# Substitutions at a nanobody interface with an archaeal PUA domain-containing protein

The nanobody studied here covers a surface of β-strands and adjoining loops on an archaeal PUA domain-containing protein. This surface combines exposed backbone, hydrophobic side chains and charged groups. All structures and binding effects described below come from computation rather than experiment.

Target sequence: MSNSPDHLRKIRSIADYQLRRGAGEALFPKGVTVDLSPTTKRIRFISLNGELLATLKPTNSLFALTLAGASRLLKEFKPVTLRVIINKDVEEVIRHGNNVFSKHVISADNEIRPLDEVLVVNSGDTLLAVGRAILTGEEMLAFKRGIAVKIRRGVDGGNHE

Starting nanobody sequence: QVQLQESGGGLVQPGGSLRLSCAASGFTFDDAFLRWYRQAPGEEREFVAFINSSSGSTNYADSVKGRFTISRDNGKNTLYLQMNSLKPEDTAVYFCVATLDVFSESWGQGTQVTVSS

The two are predicted to dock like this:
Amino acid sequence: MSNSPDHLRKIRSIADYQLRRGAGEALFPKGVTVDLSPTTKRIRFISLNGELLATLKPTNSLFALTLAGASRLLKEFKPVTLRVIINKDVEEVIRHGNNVFSKHVISADNEIRPLDEVLVVNSGDTLLAVGRAILTGEEMLAFKRGIAVKIRRGVDGGNHE
Amino acid sequence: QVQLQESGGGLVQPGGSLRLSCAASGFTFDDAFLRWYRQAPGEEREFVAFINSSSGSTNYADSVKGRFTISRDNGKNTLYLQMNSLKPEDTAVYFCVATLDVFSESWGQGTQVTVSS
Repeated sequence: MSNSPDHLRKIRSIADYQLRRGAGEALFPKGVTVDLSPTTKRIRFISLNGELLATLKPTNSLFALTLAGASRLLKEFKPVTLRVIINKDVEEVIRHGNNVFSKHVISADNEIRPLDEVLVVNSGDTLLAVGRAILTGEEMLAFKRGIAVKIRRGVDGGNHE
Repeated sequence: QVQLQESGGGLVQPGGSLRLSCAASGFTFDDAFLRWYRQAPGEEREFVAFINSSSGSTNYADSVKGRFTISRDNGKNTLYLQMNSLKPEDTAVYFCVATLDVFSESWGQGTQVTVSS
């Protein structure tokens, strides 16, 4: 029952609502596998050909993206959609999973809201990390202090608890 | 503490068989996203096989389809990879990989499989 058509429609709908219209098809193409928790019977893991794309959090029914899932969104949406663009001088530390501060943000999607999953990129639109917005896209550009994005995973490592 | 311990590797002739095991502890095995990867010398890690925790359905890399079978025993907290019709191209270190969420990815130490005449 893990691959029913209803599951694909549901996860795509959640992604469209959570992220942007069109994100569901981009993130979850036909052929993804949906894993349910054997304990709760709720959707938990979504993967494609064995590669994990996202997890669905049981507490709030929202996705947390892997780097693979983030990469799929990067390819589908043009800049600046879902992006937080950082300056070159912090690129290396962000790649290793350090948080993004407002002063490091040079551009951002104005439609970003707190708790959104965001793609952290350099000016060449290369993915550096995936994380969760603390500020809106406008606040990231307006504020000179504080954390703008809490990084979940950088492309060169870095785990956050 | 999450622990994954692979075993069952070794030297085998082309056409032979091996069964790899991955003993797991320190997490809820039934809820984990489980799969096998491999890495040949000088190459990137390569996906091998995946087993869905809820349905038991499987997915394989094209290079191993029809020859390898992934399975799990939830009673023993063990993931298996049955490898038949082995080829020199299958020579690699094989890793068991478990993910509980996007930040809780754990890799075993690996077990060497060498296929040569």

Numbering is sequential along each chain and follows no antibody scheme. Target residues are always identified as such, and all others belong to the nanobody.

In the starting complex, F33 of CDR1 rests against target F45, S47, G50 and L52, with F47 and F50 also touching target G50. CDR2 hydrogen-bonds to the target strand from V34 to L36, while CDR3 reaches target R44, T55, A64, T66 and R152. Each design is made from, and compared with, the best sequence so far, called the parent sequence.

## 1. S54N

Predicted affinity falls with S54N in CDR2. The original serine lies against target L36 and hydrogen-bonds to its backbone, whereas the asparagine variant cannot be placed reliably on the target. The longer amide may be unable to reproduce a bond made at such short reach. The parent sequence is retained.

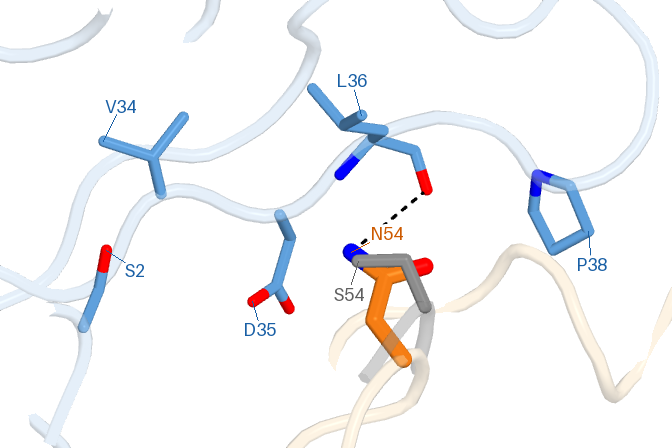
S54N near target V34, D35, L36 and P38, with the old side chain in gray, the new one in orange and target residues in blue. Only one of the repeated predictions is pictured each time, with dashes for its possible hydrogen bonds; the text counts only contacts that most of the models share.

## 2. V102G

The CDR3 substitution V102G gives a predicted loss. Valine fits against target T55, A64, T66 and R152, and without it no dependable binding arrangement emerges. Glycine offers no side chain to bury and makes a loop more flexible, either of which could account for the result. V102 stays.

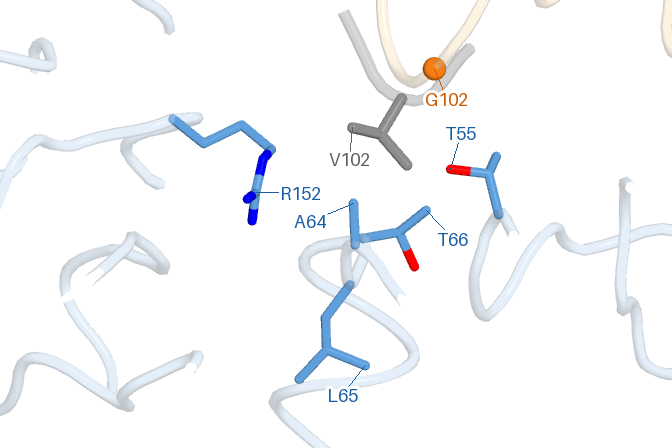
V102G, laid onto the parent's pose, among target T55, A64, L65, T66 and R152.

## 3. N52D

N52D, in CDR2, is expected to reduce affinity and is set aside. Asparagine hydrogen-bonds to target S2 and D35 and to the backbone of target V34, while the variant's position on the target is uncertain. Aspartate has a similar shape but lacks the amide donor, and its negative charge is probably unwelcome beside target D35.

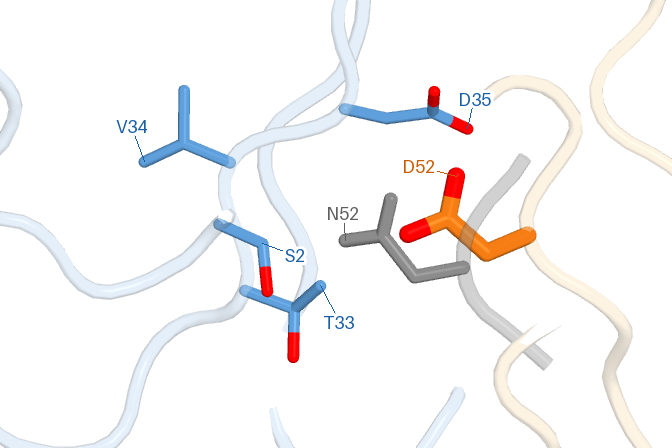
N52D beside target S2, T33, V34 and D35.

## 4. N52G

With N52G, predicted affinity rises. Glycine gives up the asparagine's hydrogen bonds and only grazes target D35. However, the backbone of S54 now bonds to that aspartate, and D31 settles against target S37 and P38. The contacts of F47 with target N49, T99 with target L52 and V102 with target T66 disappear.

Removing the side chain plausibly lets CDR2 sit better along the target strand, so even a hydrogen-bonded residue may be an obstacle to its neighbours. N52G enters the parent sequence.

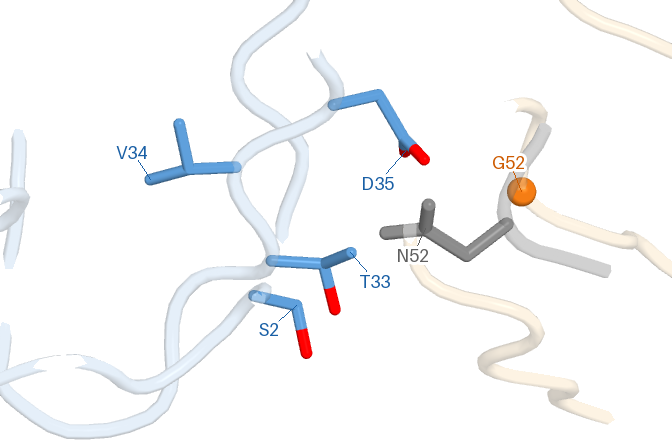
N52G beside target S2, T33, V34 and D35.

## 5. R35Y/S53P

Combining R35Y in CDR1 with S53P in CDR2 produces a large predicted loss. In the parent, R35 makes only marginal contact with target G50, while the S53 backbone hydrogen-bonds to target D35. The variant has no well-defined binding mode. Proline lacks a backbone NH and restricts loop geometry, making it a reasonable suspect, but its effect cannot be separated from that of the tyrosine. Neither is kept.

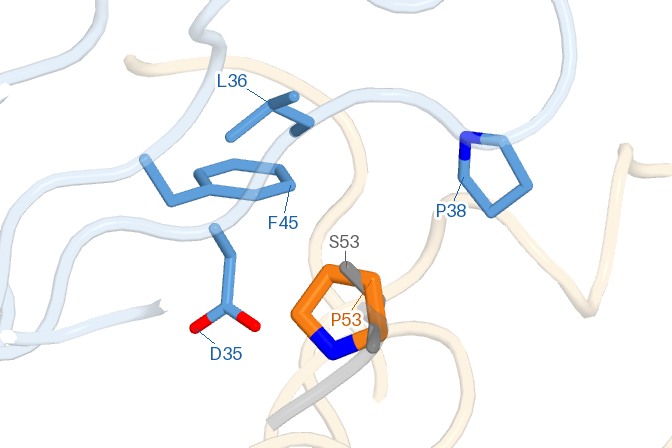
S53P, laid onto the parent's pose, near target D35, L36, P38 and F45.

## 6. S54G

S54G lowers predicted affinity. Serine bonds through its backbone to target D35, touches target L36 and hydrogen-bonds to that leucine's backbone. Glycine merely brushes target P38. Although S53 gains contact with target F45, it loses its backbone bond to target D35, and D31 no longer rests on target S37 and P38. The serine appears to hold the surrounding loops in register, and it remains in the parent sequence.

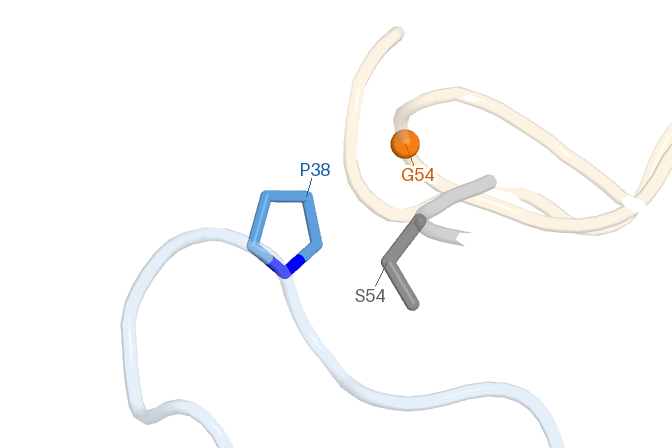
S54G near target P38, with the parent nanobody laid onto the new pose.

## 7. F103D

A predicted gain follows F103D in CDR3. Phenylalanine lies against target R152, and aspartate keeps that contact while adding a salt bridge to target K57. Nearby, D101 also gains packing and a salt bridge with target K57, and V102 recovers its contact with target T66. D31 loses contact with target P38.

A carboxylate seems better suited than an aromatic ring to this basic part of the surface. The parent sequence now carries N52G/F103D.

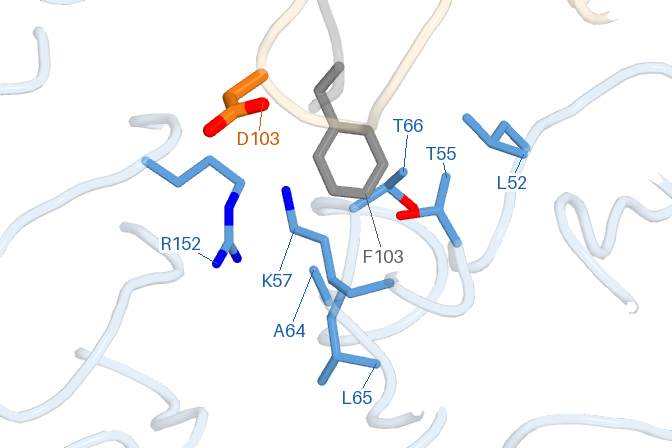
F103D with surrounding target residues, including T55, K57, T66 and R152.

## 8. T99S

Predicted affinity falls sharply with T99S in CDR3. Threonine only lightly touches target F45 and L52, and serine retains just the faint contact with target F45. Elsewhere, V102 gains contacts with target A54 and L65, while D30 leaves target P38 and D31 loses a hydrogen bond to the backbone of target T39.

The local contacts do not explain so large an effect, though threonine's β-branch may help to shape CDR3. T99 is retained.

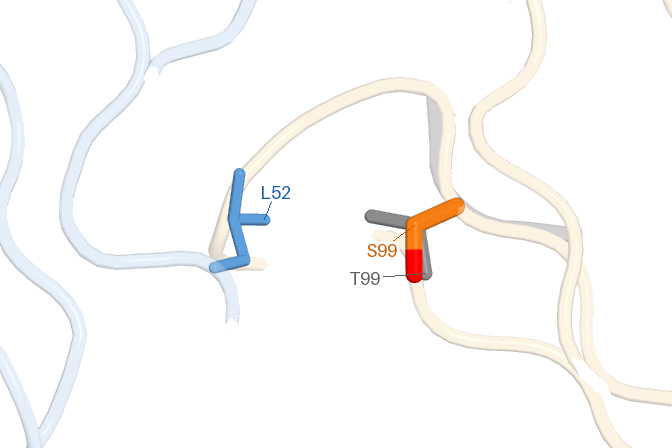
T99S near target L52.

## 9. F33W/S55K

The pair F33W/S55K, spanning CDR1 and CDR2, is expected to reduce affinity. Tryptophan preserves the phenylalanine's packing against target F45, S47 and L52, extends it to target G50 and E51, and hydrogen-bonds to target D35. Lysine, in contrast, finds no stable partner, where S55 bonds to target D35 through both backbone and side chain.

S57 gains a bond to target D35, but the S54 backbone loses its own, and D30 and D31 lose packing with target P38 and S37, respectively. Disruption of CDR2 may outweigh the larger ring's extra contacts, although neither substitution is tested alone. Both are dropped.

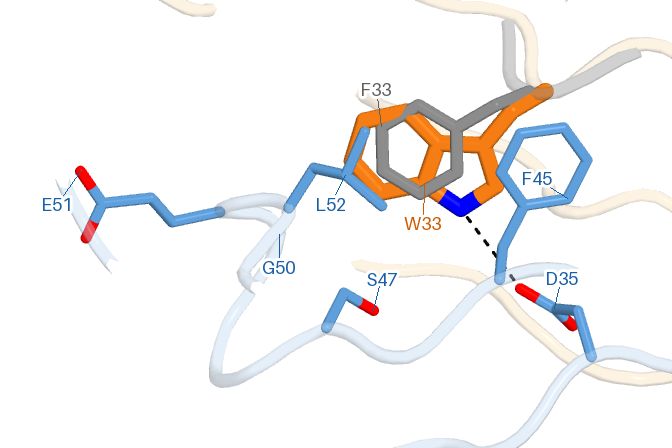
F33W among target D35, F45, S47, G50, E51 and L52.

## 10. S54G in the N52G/F103D background

On this parent sequence, S54G again gives a predicted loss. The serine's hydrogen bonds to target D35 and L36 give way to glancing contacts with target L36 and P38. The S55 backbone also loses its bond to target D35, and CDR1 loses packing against target S37 and P38.

A new contact between F47 and target G50 and a salt bridge between D103 and target R152 evidently do not compensate. Agreement across the two backgrounds supports an anchoring role for S54, which stays.

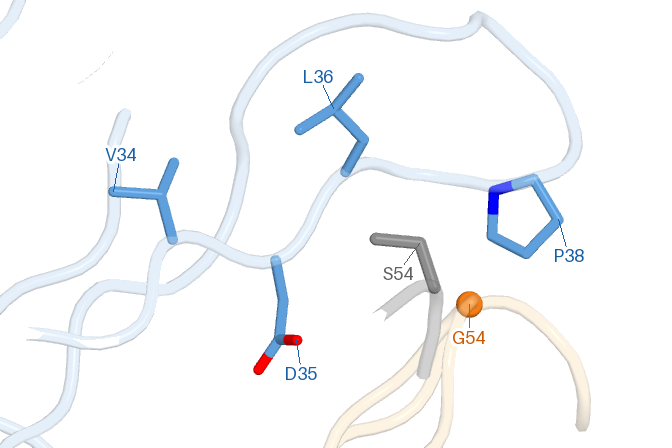
S54G beside target V34, D35, L36 and P38.

## 11. L100I/D101G

Predicted affinity drops when CDR3 receives L100I/D101G. Isoleucine maintains the leucine's backbone hydrogen bond to target R44. Glycine, however, forfeits the aspartate's salt bridges with target R44 and K57 and its hydrogen bond to target T55, leaving only slight contact. W107 newly touches target H160. Loss of charge pairing is the likelier cause, but a cost from isoleucine cannot be excluded. The parent sequence is unchanged.

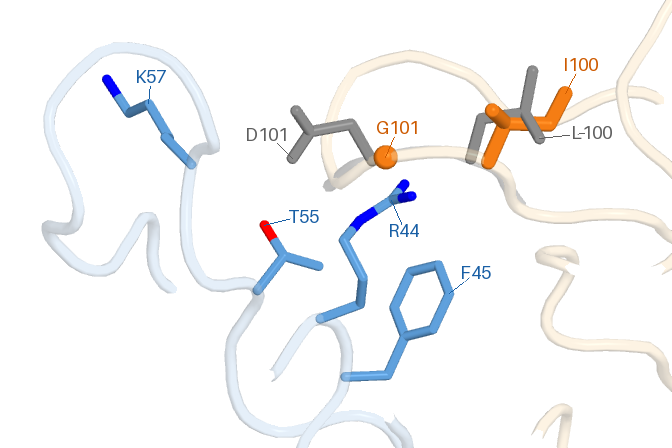
L100I/D101G near target R44, F45, T55 and K57.

## 12. S53G

S53G, in CDR2, is expected to enhance affinity. Glycine preserves the backbone hydrogen bond to target D35 but gives up the serine's bond to the backbone of target L36. D31 regains contact with target P38 while losing its bond to the backbone of target T39.

These exchanges do not clearly explain the gain. Glycine may allow the turn to adopt its bound shape with less strain. The parent sequence becomes N52G/S53G/F103D.

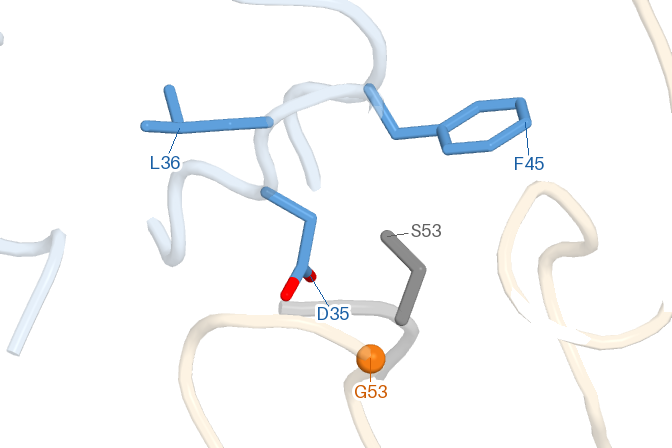
S53G beside target D35, L36 and F45.

## 13. G52L

G52L brings a large predicted loss and is rejected. Glycine scarcely contacts target D35, yet with leucine in its place the nanobody has no reliably modelled position. Glycine is favored here over both asparagine and leucine, and aspartate fares worse than asparagine. Together these results suggest little room for a side chain where CDR2 meets the strand.

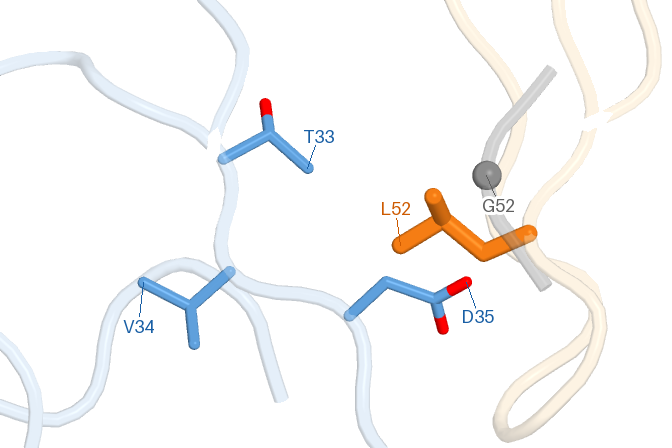
G52L beside target T33, V34 and D35.

## 14. G52L/S54G

For G52L/S54G, predicted affinity falls steeply. The design adds bulk near target D35 and removes the serine that bonds to target D35 and L36, and the resulting complex is poorly defined. Each substitution is already unfavorable alone, and any flexibility supplied by G54 does not rescue the leucine. Neither is carried forward.

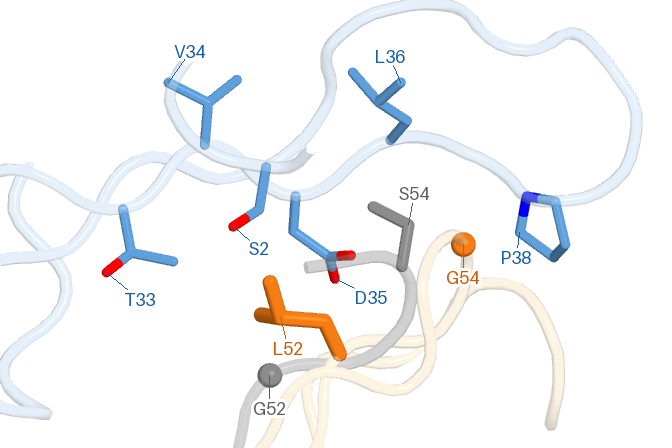
G52L/S54G near target S2, T33, V34, D35, L36 and P38.

## 15. D31E/S57I

D31E in CDR1 and S57I in CDR2 together yield a predicted gain. Glutamate retains the aspartate's hydrogen bonds to target S37 and T39 and its contact with target P38. It adds packing against target S37 and a bond to the backbone of target T39. Isoleucine, like the serine before it, lies against target T33.

The longer acid may reach the target loop more comfortably, and isoleucine may bury more of the threonine's surface. Their separate contributions are unknown, and both are kept.

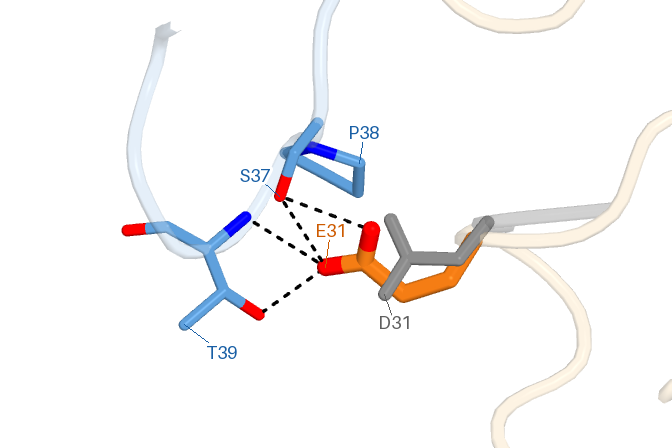
D31E beside target S37, P38 and T39.

## The resulting interface

The best design overall is D31E/N52G/S53G/S57I/F103D, with a large predicted gain over the starting nanobody and a confidently modelled interface.

Final sequence: QVQLQESGGGLVQPGGSLRLSCAASGFTFDEAFLRWYRQAPGEEREFVAFIGGSSGITNYADSVKGRFTISRDNGKNTLYLQMNSLKPEDTAVYFCVATLDVDSESWGQGTQVTVSS

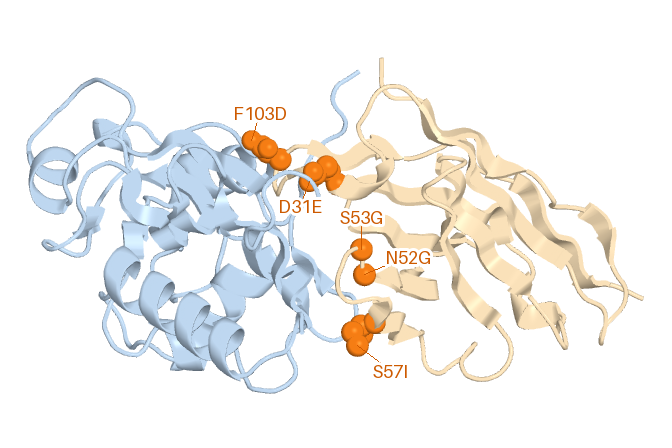
The whole final complex, with the target in pale blue, the nanobody in pale orange and the side chains that differ from the start as orange spheres.

Along the target strand containing D35 and L36, the predictions favor a compact CDR2 that hydrogen-bonds largely through its backbone, with glycines at 52 and 53 and serine at 54. S55 joins this network, though it is never varied alone. On either side, E31 engages the target loop from S37 to T39 and I57 covers target T33, a combination supported only as a pair.

Near target R44, K57 and R152, the predictions favor acidic side chains in CDR3. D101 supplies salt bridges, and aspartate is preferred to phenylalanine at 103, although D103 is not among the final model's main contacts. Nonpolar packing comes from V102 against target T55, A64, T66 and R152, from the aromatic F33 against target F45, S47 and L52, and from F47 and F50 against target G50.

The predictions argue against adding a side chain at 52, replacing S54 with glycine or asparagine, or trimming the branched residues at 99 and 102. Proline at 53, lysine at 55 and glycine at 101 also appear best avoided, though each is seen only alongside another substitution.